Changes to a minibinder against ribonuclease VapC

A phenylalanine on a strand of ribonuclease VapC, from Geodermatophilaceae, lay at the center of the site addressed by this 73-residue minibinder. Structures and binding changes alike were predicted by computation, and none was observed experimentally.

Target sequence: MTLVVDSSAVVAALVNDGPEGDWAREAMEGQPLAAPAHLFVEVSNSLRRNVMAGHLTRDVAALAHHDLAQLRVAVFGFEPFAERVWELHPTVTAYDAAYVALAEELDVPVVTLDRRLARANGPTCTFLTPD

Starting binder: SLMEMALLNPIAEMIAEFKKTLKEDKSLTGKQRRAYKRALSLAQQLKGQPRLDPEAFKSIMDNAARVARARNQ

In silico complex, binder last:
């Protein structure tokens, strides 16, 4: 089943050794993955922040960043989603709205660990979260 | 062979189908026409991504096509 994956799900799959990382890896395993093109920049920046905060070592983050570059995800540019992203702006950030708009256009779930996004008013797609 | 290469590109077949529908189906509403244009944009973007395997392409395209063909979206 095709899944849209957000940056929280990908970060967890790459570096989280706990239950949320196990969940993310299992949810995405063997599935066709899609995302907005900015997924990669968001994940790269999240890895950077985790190193600066002392949550990841530089070596672990470098390996995760290499794996990010190898990730097989169909990426989509912003233009077809521009109208829907703006419709969502009252309740969803533009960064998150792109994932939602793509998922709505494909009629597939968003895999996310962000429960605030999963509960937001506005989206019509399904969300897959831990628990 | 050129024939073999054409038969092995299901994204190109889907693109051709969407273009044909947009050109020939006079019953499309404005909303339906925009939906087909978005699906065409998605198919064209997928065509440029050589990292994906054929099964991933097919799964994503089947979803996009189903959404585009639904007249109520």

Binder helix 2 lay against target Phe76, Pro80, Phe81 and Glu105. The following loop ran beside target Val73 to Val75, and helix 3 reached target Thr2, Pro32, Leu106 and Asp107. Each design was made from, and compared with, the best one so far, called the reference. Changes always refer to the binder.

Relative to the starting binder, R51E/L52I was predicted to favor complex formation. In the loop, Glu51 only grazed target Arg72, as Arg51 had, while Ile52 kept the leucine's packing on target Val73 and Ala74 but left Arg72. An acid may suit the neighborhood of Arg72 better than another positive charge, but the two changes were not separated. Both were carried forward.

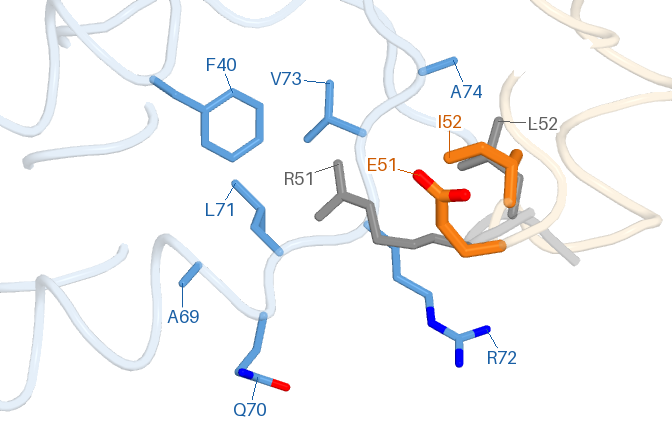
R51E/L52I near target Arg72, Val73 and Ala74, with old side chains gray, new ones orange and target residues blue. Each close-up shows one of several predicted models, with close polar atoms joined by dashes; the text goes by what most predictions agree on, which may be fewer bonds.

The L42F variant showed much poorer predicted binding. On helix 2, Leu42 had packed on target Phe76, Phe81 and Glu105. Phenylalanine added Pro80 and Leu106, but binder Ser41 lost target Pro80 and binder Val67 lost target Asp107. The rigid ring may have fitted poorly despite its wider reach.

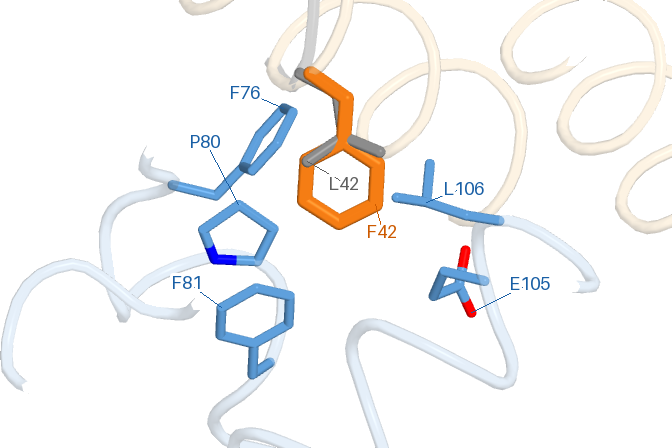
L42F among target Phe76, Pro80, Phe81, Glu105 and Leu106.

When Q49N was made, predicted binding fell steeply. Gln49, in the loop, had packed on target Ala74 and Val75 and hydrogen-bonded to the Val75 backbone. Asparagine made no lasting contact, probably because its amide, on a chain one carbon shorter, could not reach the strand.

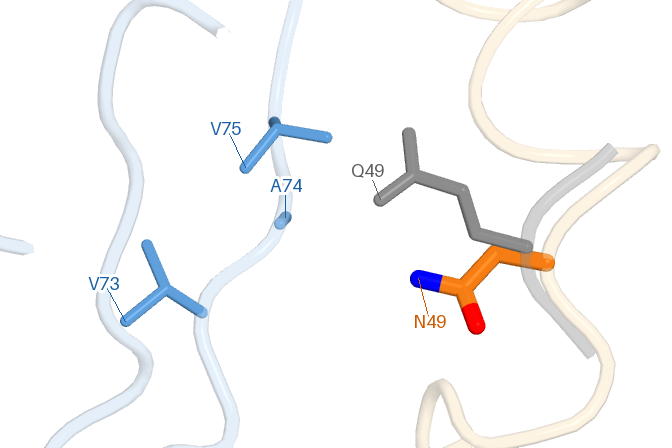
Q49N beside target Val73, Ala74 and Val75.

Our calculations indicated that Q45H strongly disfavored complex formation. Gln45, on helix 2, had rested on target Phe76 and hydrogen-bonded to the Gly77 backbone. The variant could not be placed reliably on the target, so its contacts are unknown. A shorter, stiffer histidine may have been unable to serve both roles.

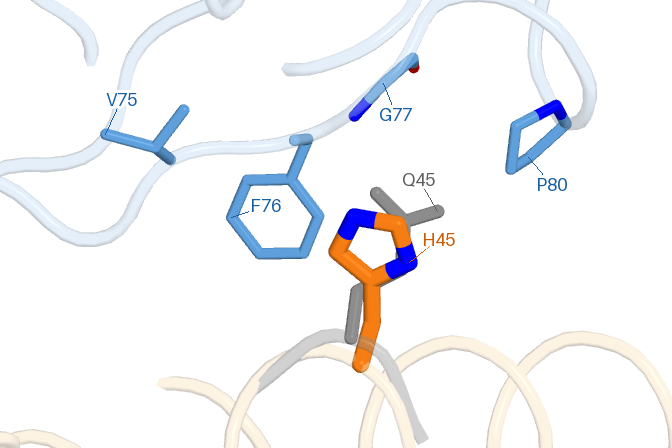
Q45H near target Val75, Phe76, Gly77 and Pro80.

For I60K, the predicted binding outlook was strongly negative. Ile60, on helix 3, had packed on target Thr2 and Leu106, and the lysine variant gave no trustworthy binding arrangement. Burying a charge against this largely nonpolar patch would plausibly be costly.

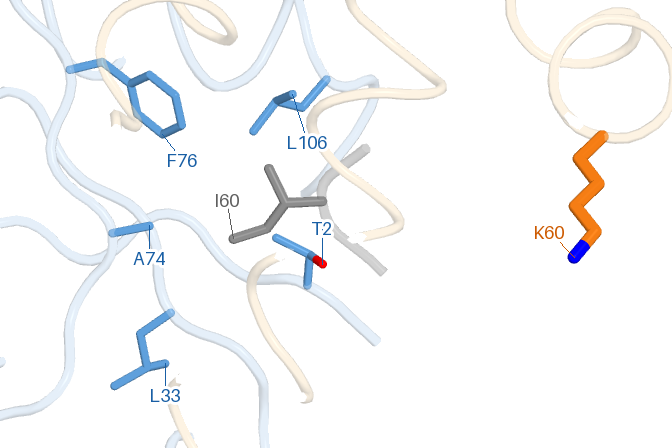
I60K laid onto the earlier design's pose, with target Thr2, Phe76 and Leu106.

The expected effect of V67R on affinity was highly detrimental. Val67, on helix 3, had packed on target Glu105, Leu106 and Asp107. Arginine instead formed a salt bridge with Asp107 and a hydrogen bond to the Glu105 backbone. Binder Phe57 gained contacts, but binder Ser59, Asn63 and Arg66 lost theirs with target Thr2, Leu106 and Asp107, respectively. This suggested that the helix had shifted, at a cost the new polar bonds did not repay.

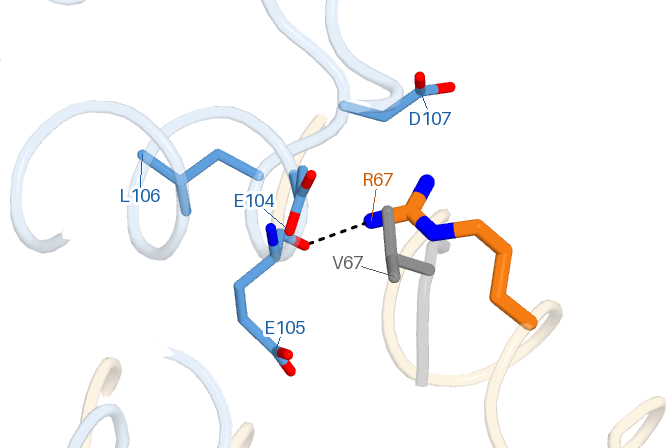
V67R beside target Glu105, Leu106 and Asp107.

Compared with the reference, A39Y appeared in the model to weigh heavily against complex formation. Ala39, on helix 2, had only brushed target Glu105, and the variant's placement was uncertain. There may have been no room for a tyrosine ring.

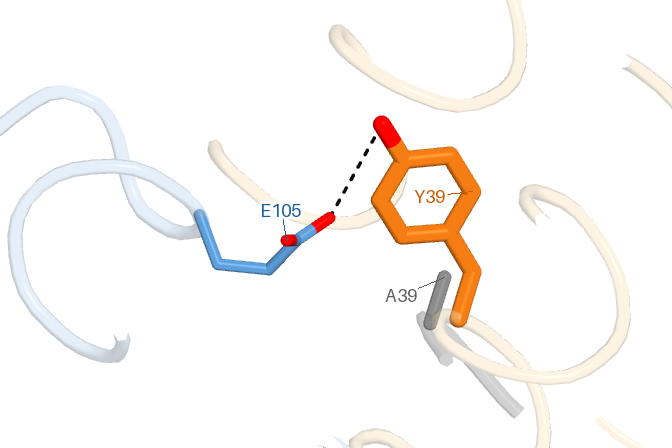
A39Y next to target Glu105.

The R38M variant showed far weaker computed binding. Methionine preserved this helix 2 residue's packing on target Pro80 and Glu105, but not the arginine's salt bridge to Glu105. Binder Ser41 and Met38's other near neighbor, Leu42, each lost a contact, while binder Leu46 and Glu51 gained ones farther away. The missing charge was the likeliest cause.

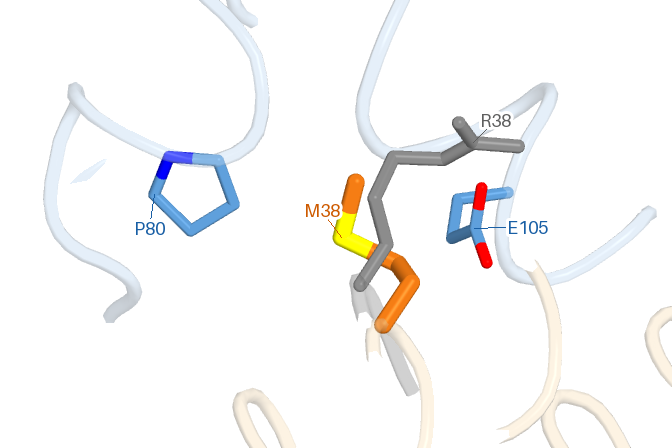
R38M against target Pro80 and Glu105.

With Q49M in the loop, modelled binding dropped sharply. Methionine still packed on target Ala74 and Val75, but had no amide to bond to the Val75 backbone. Length alone therefore seemed insufficient here.

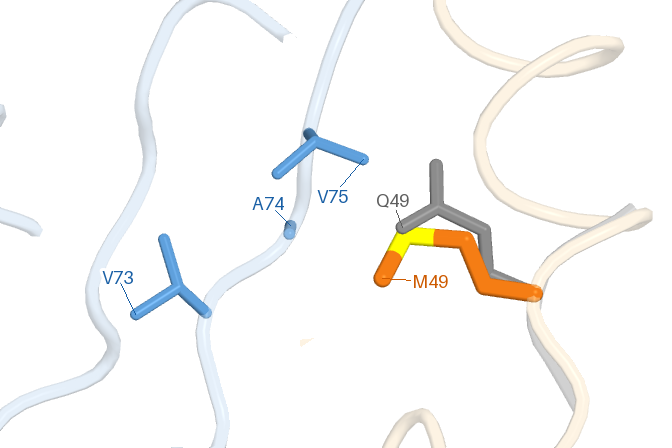
Q49M beside target Val73, Ala74 and Val75.

The calculations indicated that E17L/L42F greatly disfavored complex formation. Glu17, on helix 1, had made no persistent target contact, whereas Leu42 sat in the middle of the interface. No dependable complex emerged. L42F had already fared badly alone, and the contribution of E17L remained unknown.

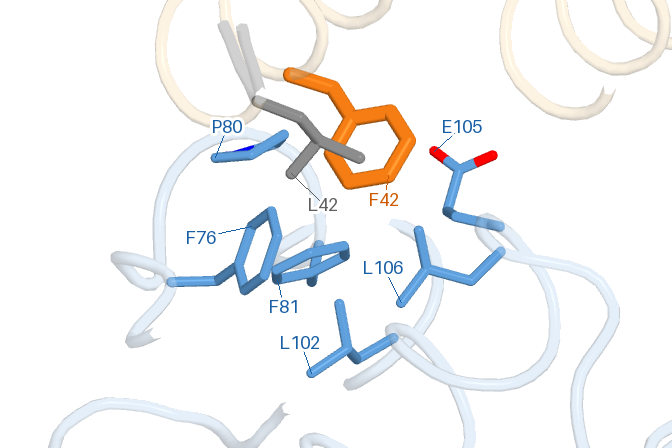
L42F with target Phe76, Pro80, Phe81, Leu102, Glu105 and Leu106.

For R38L, the computed outlook for binding was very unfavorable. Like methionine, leucine packed on target Pro80 and Glu105 without a salt bridge, and binder Ser41 and Leu42 again lost contact with Pro80 and Glu105, respectively. The shared result supported a need for positive charge at position 38.

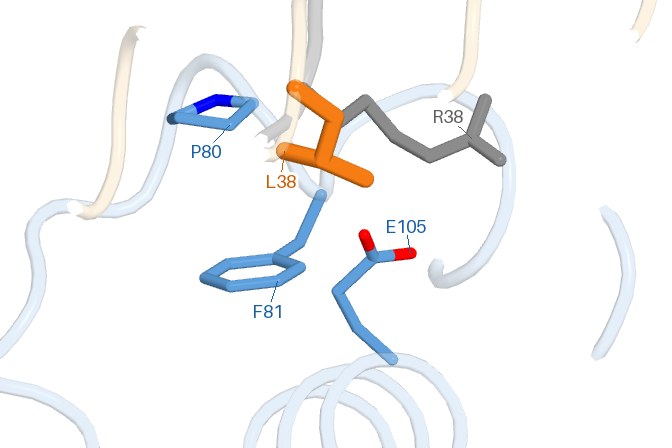
R38L near target Pro80, Phe81 and Glu105.

The predicted effect of Q49H on affinity was severely detrimental. Histidine kept the hydrogen bond to the target Val75 backbone and packed on Ala74 and Phe76. However, binder Ile52 left target Val73, binder Arg66 stopped packing on target Asp107, and binder Arg71 lost a salt bridge to target Glu105. The hydrogen bond alone was apparently not enough, and glutamine's reach and shape probably mattered too.

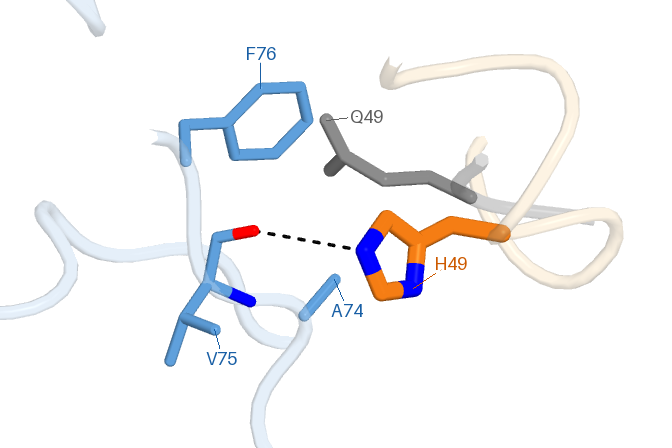
Q49H with target Ala74, Val75 and Phe76, the old binder laid onto the new pose.

Relative to the reference, Q49N/D53Q was predicted to disfavor complex formation strongly. Asn49 merely skimmed target Ala74 and lacked the backbone hydrogen bond. Gln53, also in the loop, stayed at the fringe of target Arg72, like the aspartate before it. The result resembled that of Q49N alone.

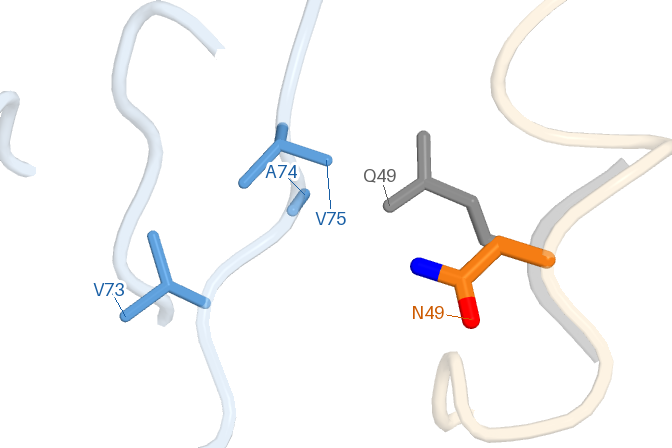
Q49N alongside target Val73, Ala74 and Val75.

The L42F/D53Q variant showed poorer predicted binding. Phe42 again spread across the target patch, this time also reaching Leu102, while Gln53 hardly met target Arg72. The decline was milder than with L42F alone, a difference the contacts did not clearly explain, and the reference was retained.

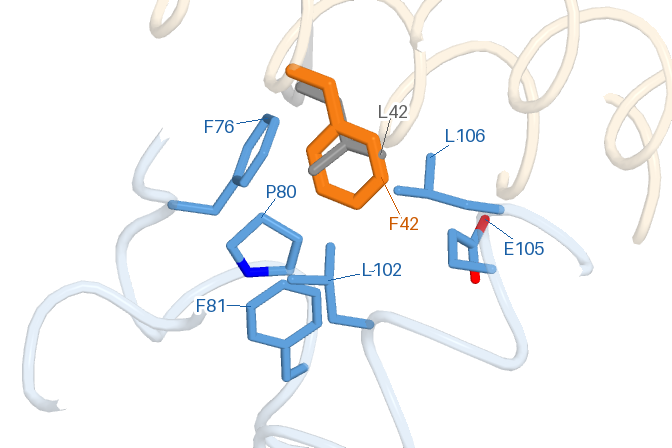
L42F among target Phe76, Pro80, Phe81, Leu102, Glu105 and Leu106.

When L42M was made, predicted binding rose. Methionine kept the leucine's contacts with target Phe76, Phe81 and Glu105 and added Pro80 and Leu106. Binder Leu46 gained target Ala74, which binder Gln49 lost, and binder Ser41 left target Pro80. Phenylalanine had reached the same residues, so the advantage probably came from a slender, flexible chain conforming to the patch. L42M joined the reference.

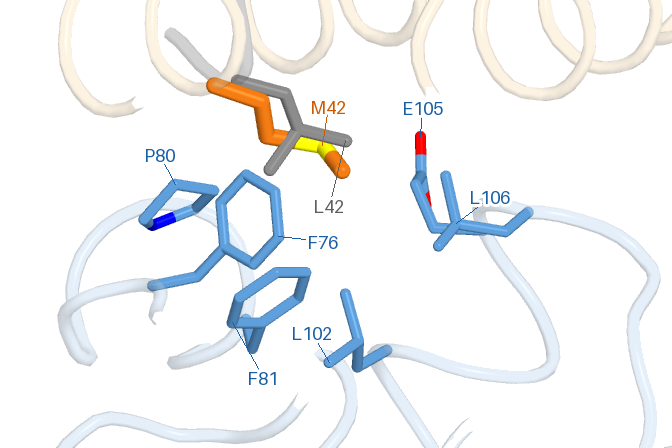
L42M among target Phe76, Pro80, Phe81, Leu102, Glu105 and Leu106.

Our calculations indicated that A64L favored complex formation. Ala64, on helix 3, had scarcely reached target Glu105 and Leu106, whereas leucine packed on Leu106, plausibly filling a nonpolar gap. Binder Arg34 gained a salt bridge to target Glu83 and binder Ser59 gained packing on target Pro32, although binder Leu46, Ile52 and Arg66 each gave up a packing contact. The change was kept.

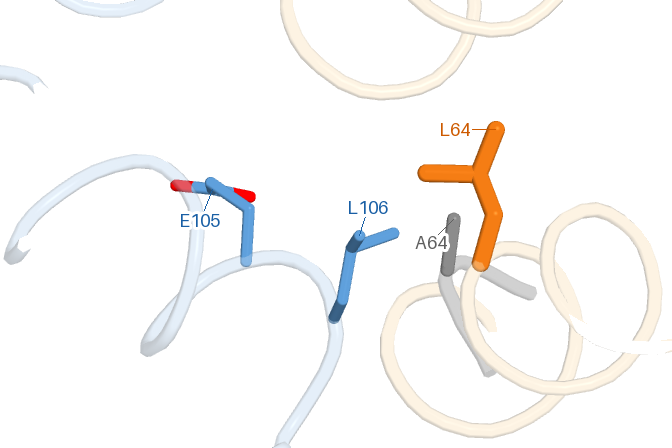
A64L beside target Glu105 and Leu106.

The best design overall carried L42M/R51E/L52I/A64L. It was predicted to bind far better than the starting binder, and its interface was modelled with confidence.

Final binder: SLMEMALLNPIAEMIAEFKKTLKEDKSLTGKQRRAYKRALSMAQQLKGQPEIDPEAFKSIMDNLARVARARNQ

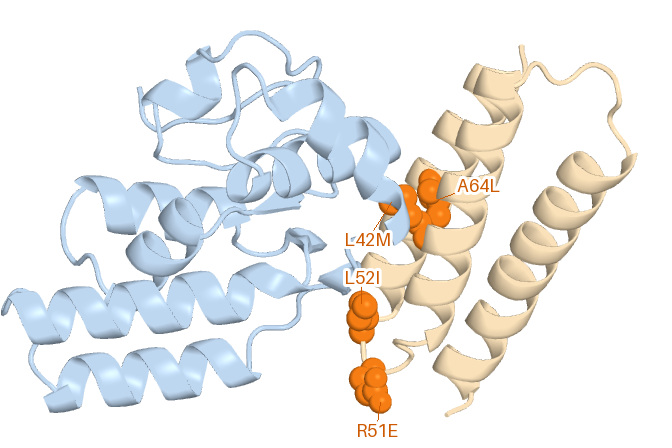
The final complex, with the target pale blue, the binder pale orange and side chains that differ from the start as orange spheres.

For this target, the predictions favored aliphatic binder side chains over the patch around target Phe76, Phe81 and Leu106: a flexible methionine at 42, isoleucine at 60, leucine at 64 and a compact valine at 67. They favored glutamines at binder positions 45 and 49, which hydrogen-bonded to the backbone of target Gly77 and Val75, and arginine at 38 to pair with target Glu105. Binder Arg34, Arg66 and Arg71 also paired with the site's acidic residues, though they were never varied, and Glu51 and Ile52 were supported only together. The predictions argued against aromatic rings at 39 and 42, long positive side chains at 60 and 67, loss of the charge at 38, and every replacement tried for either glutamine.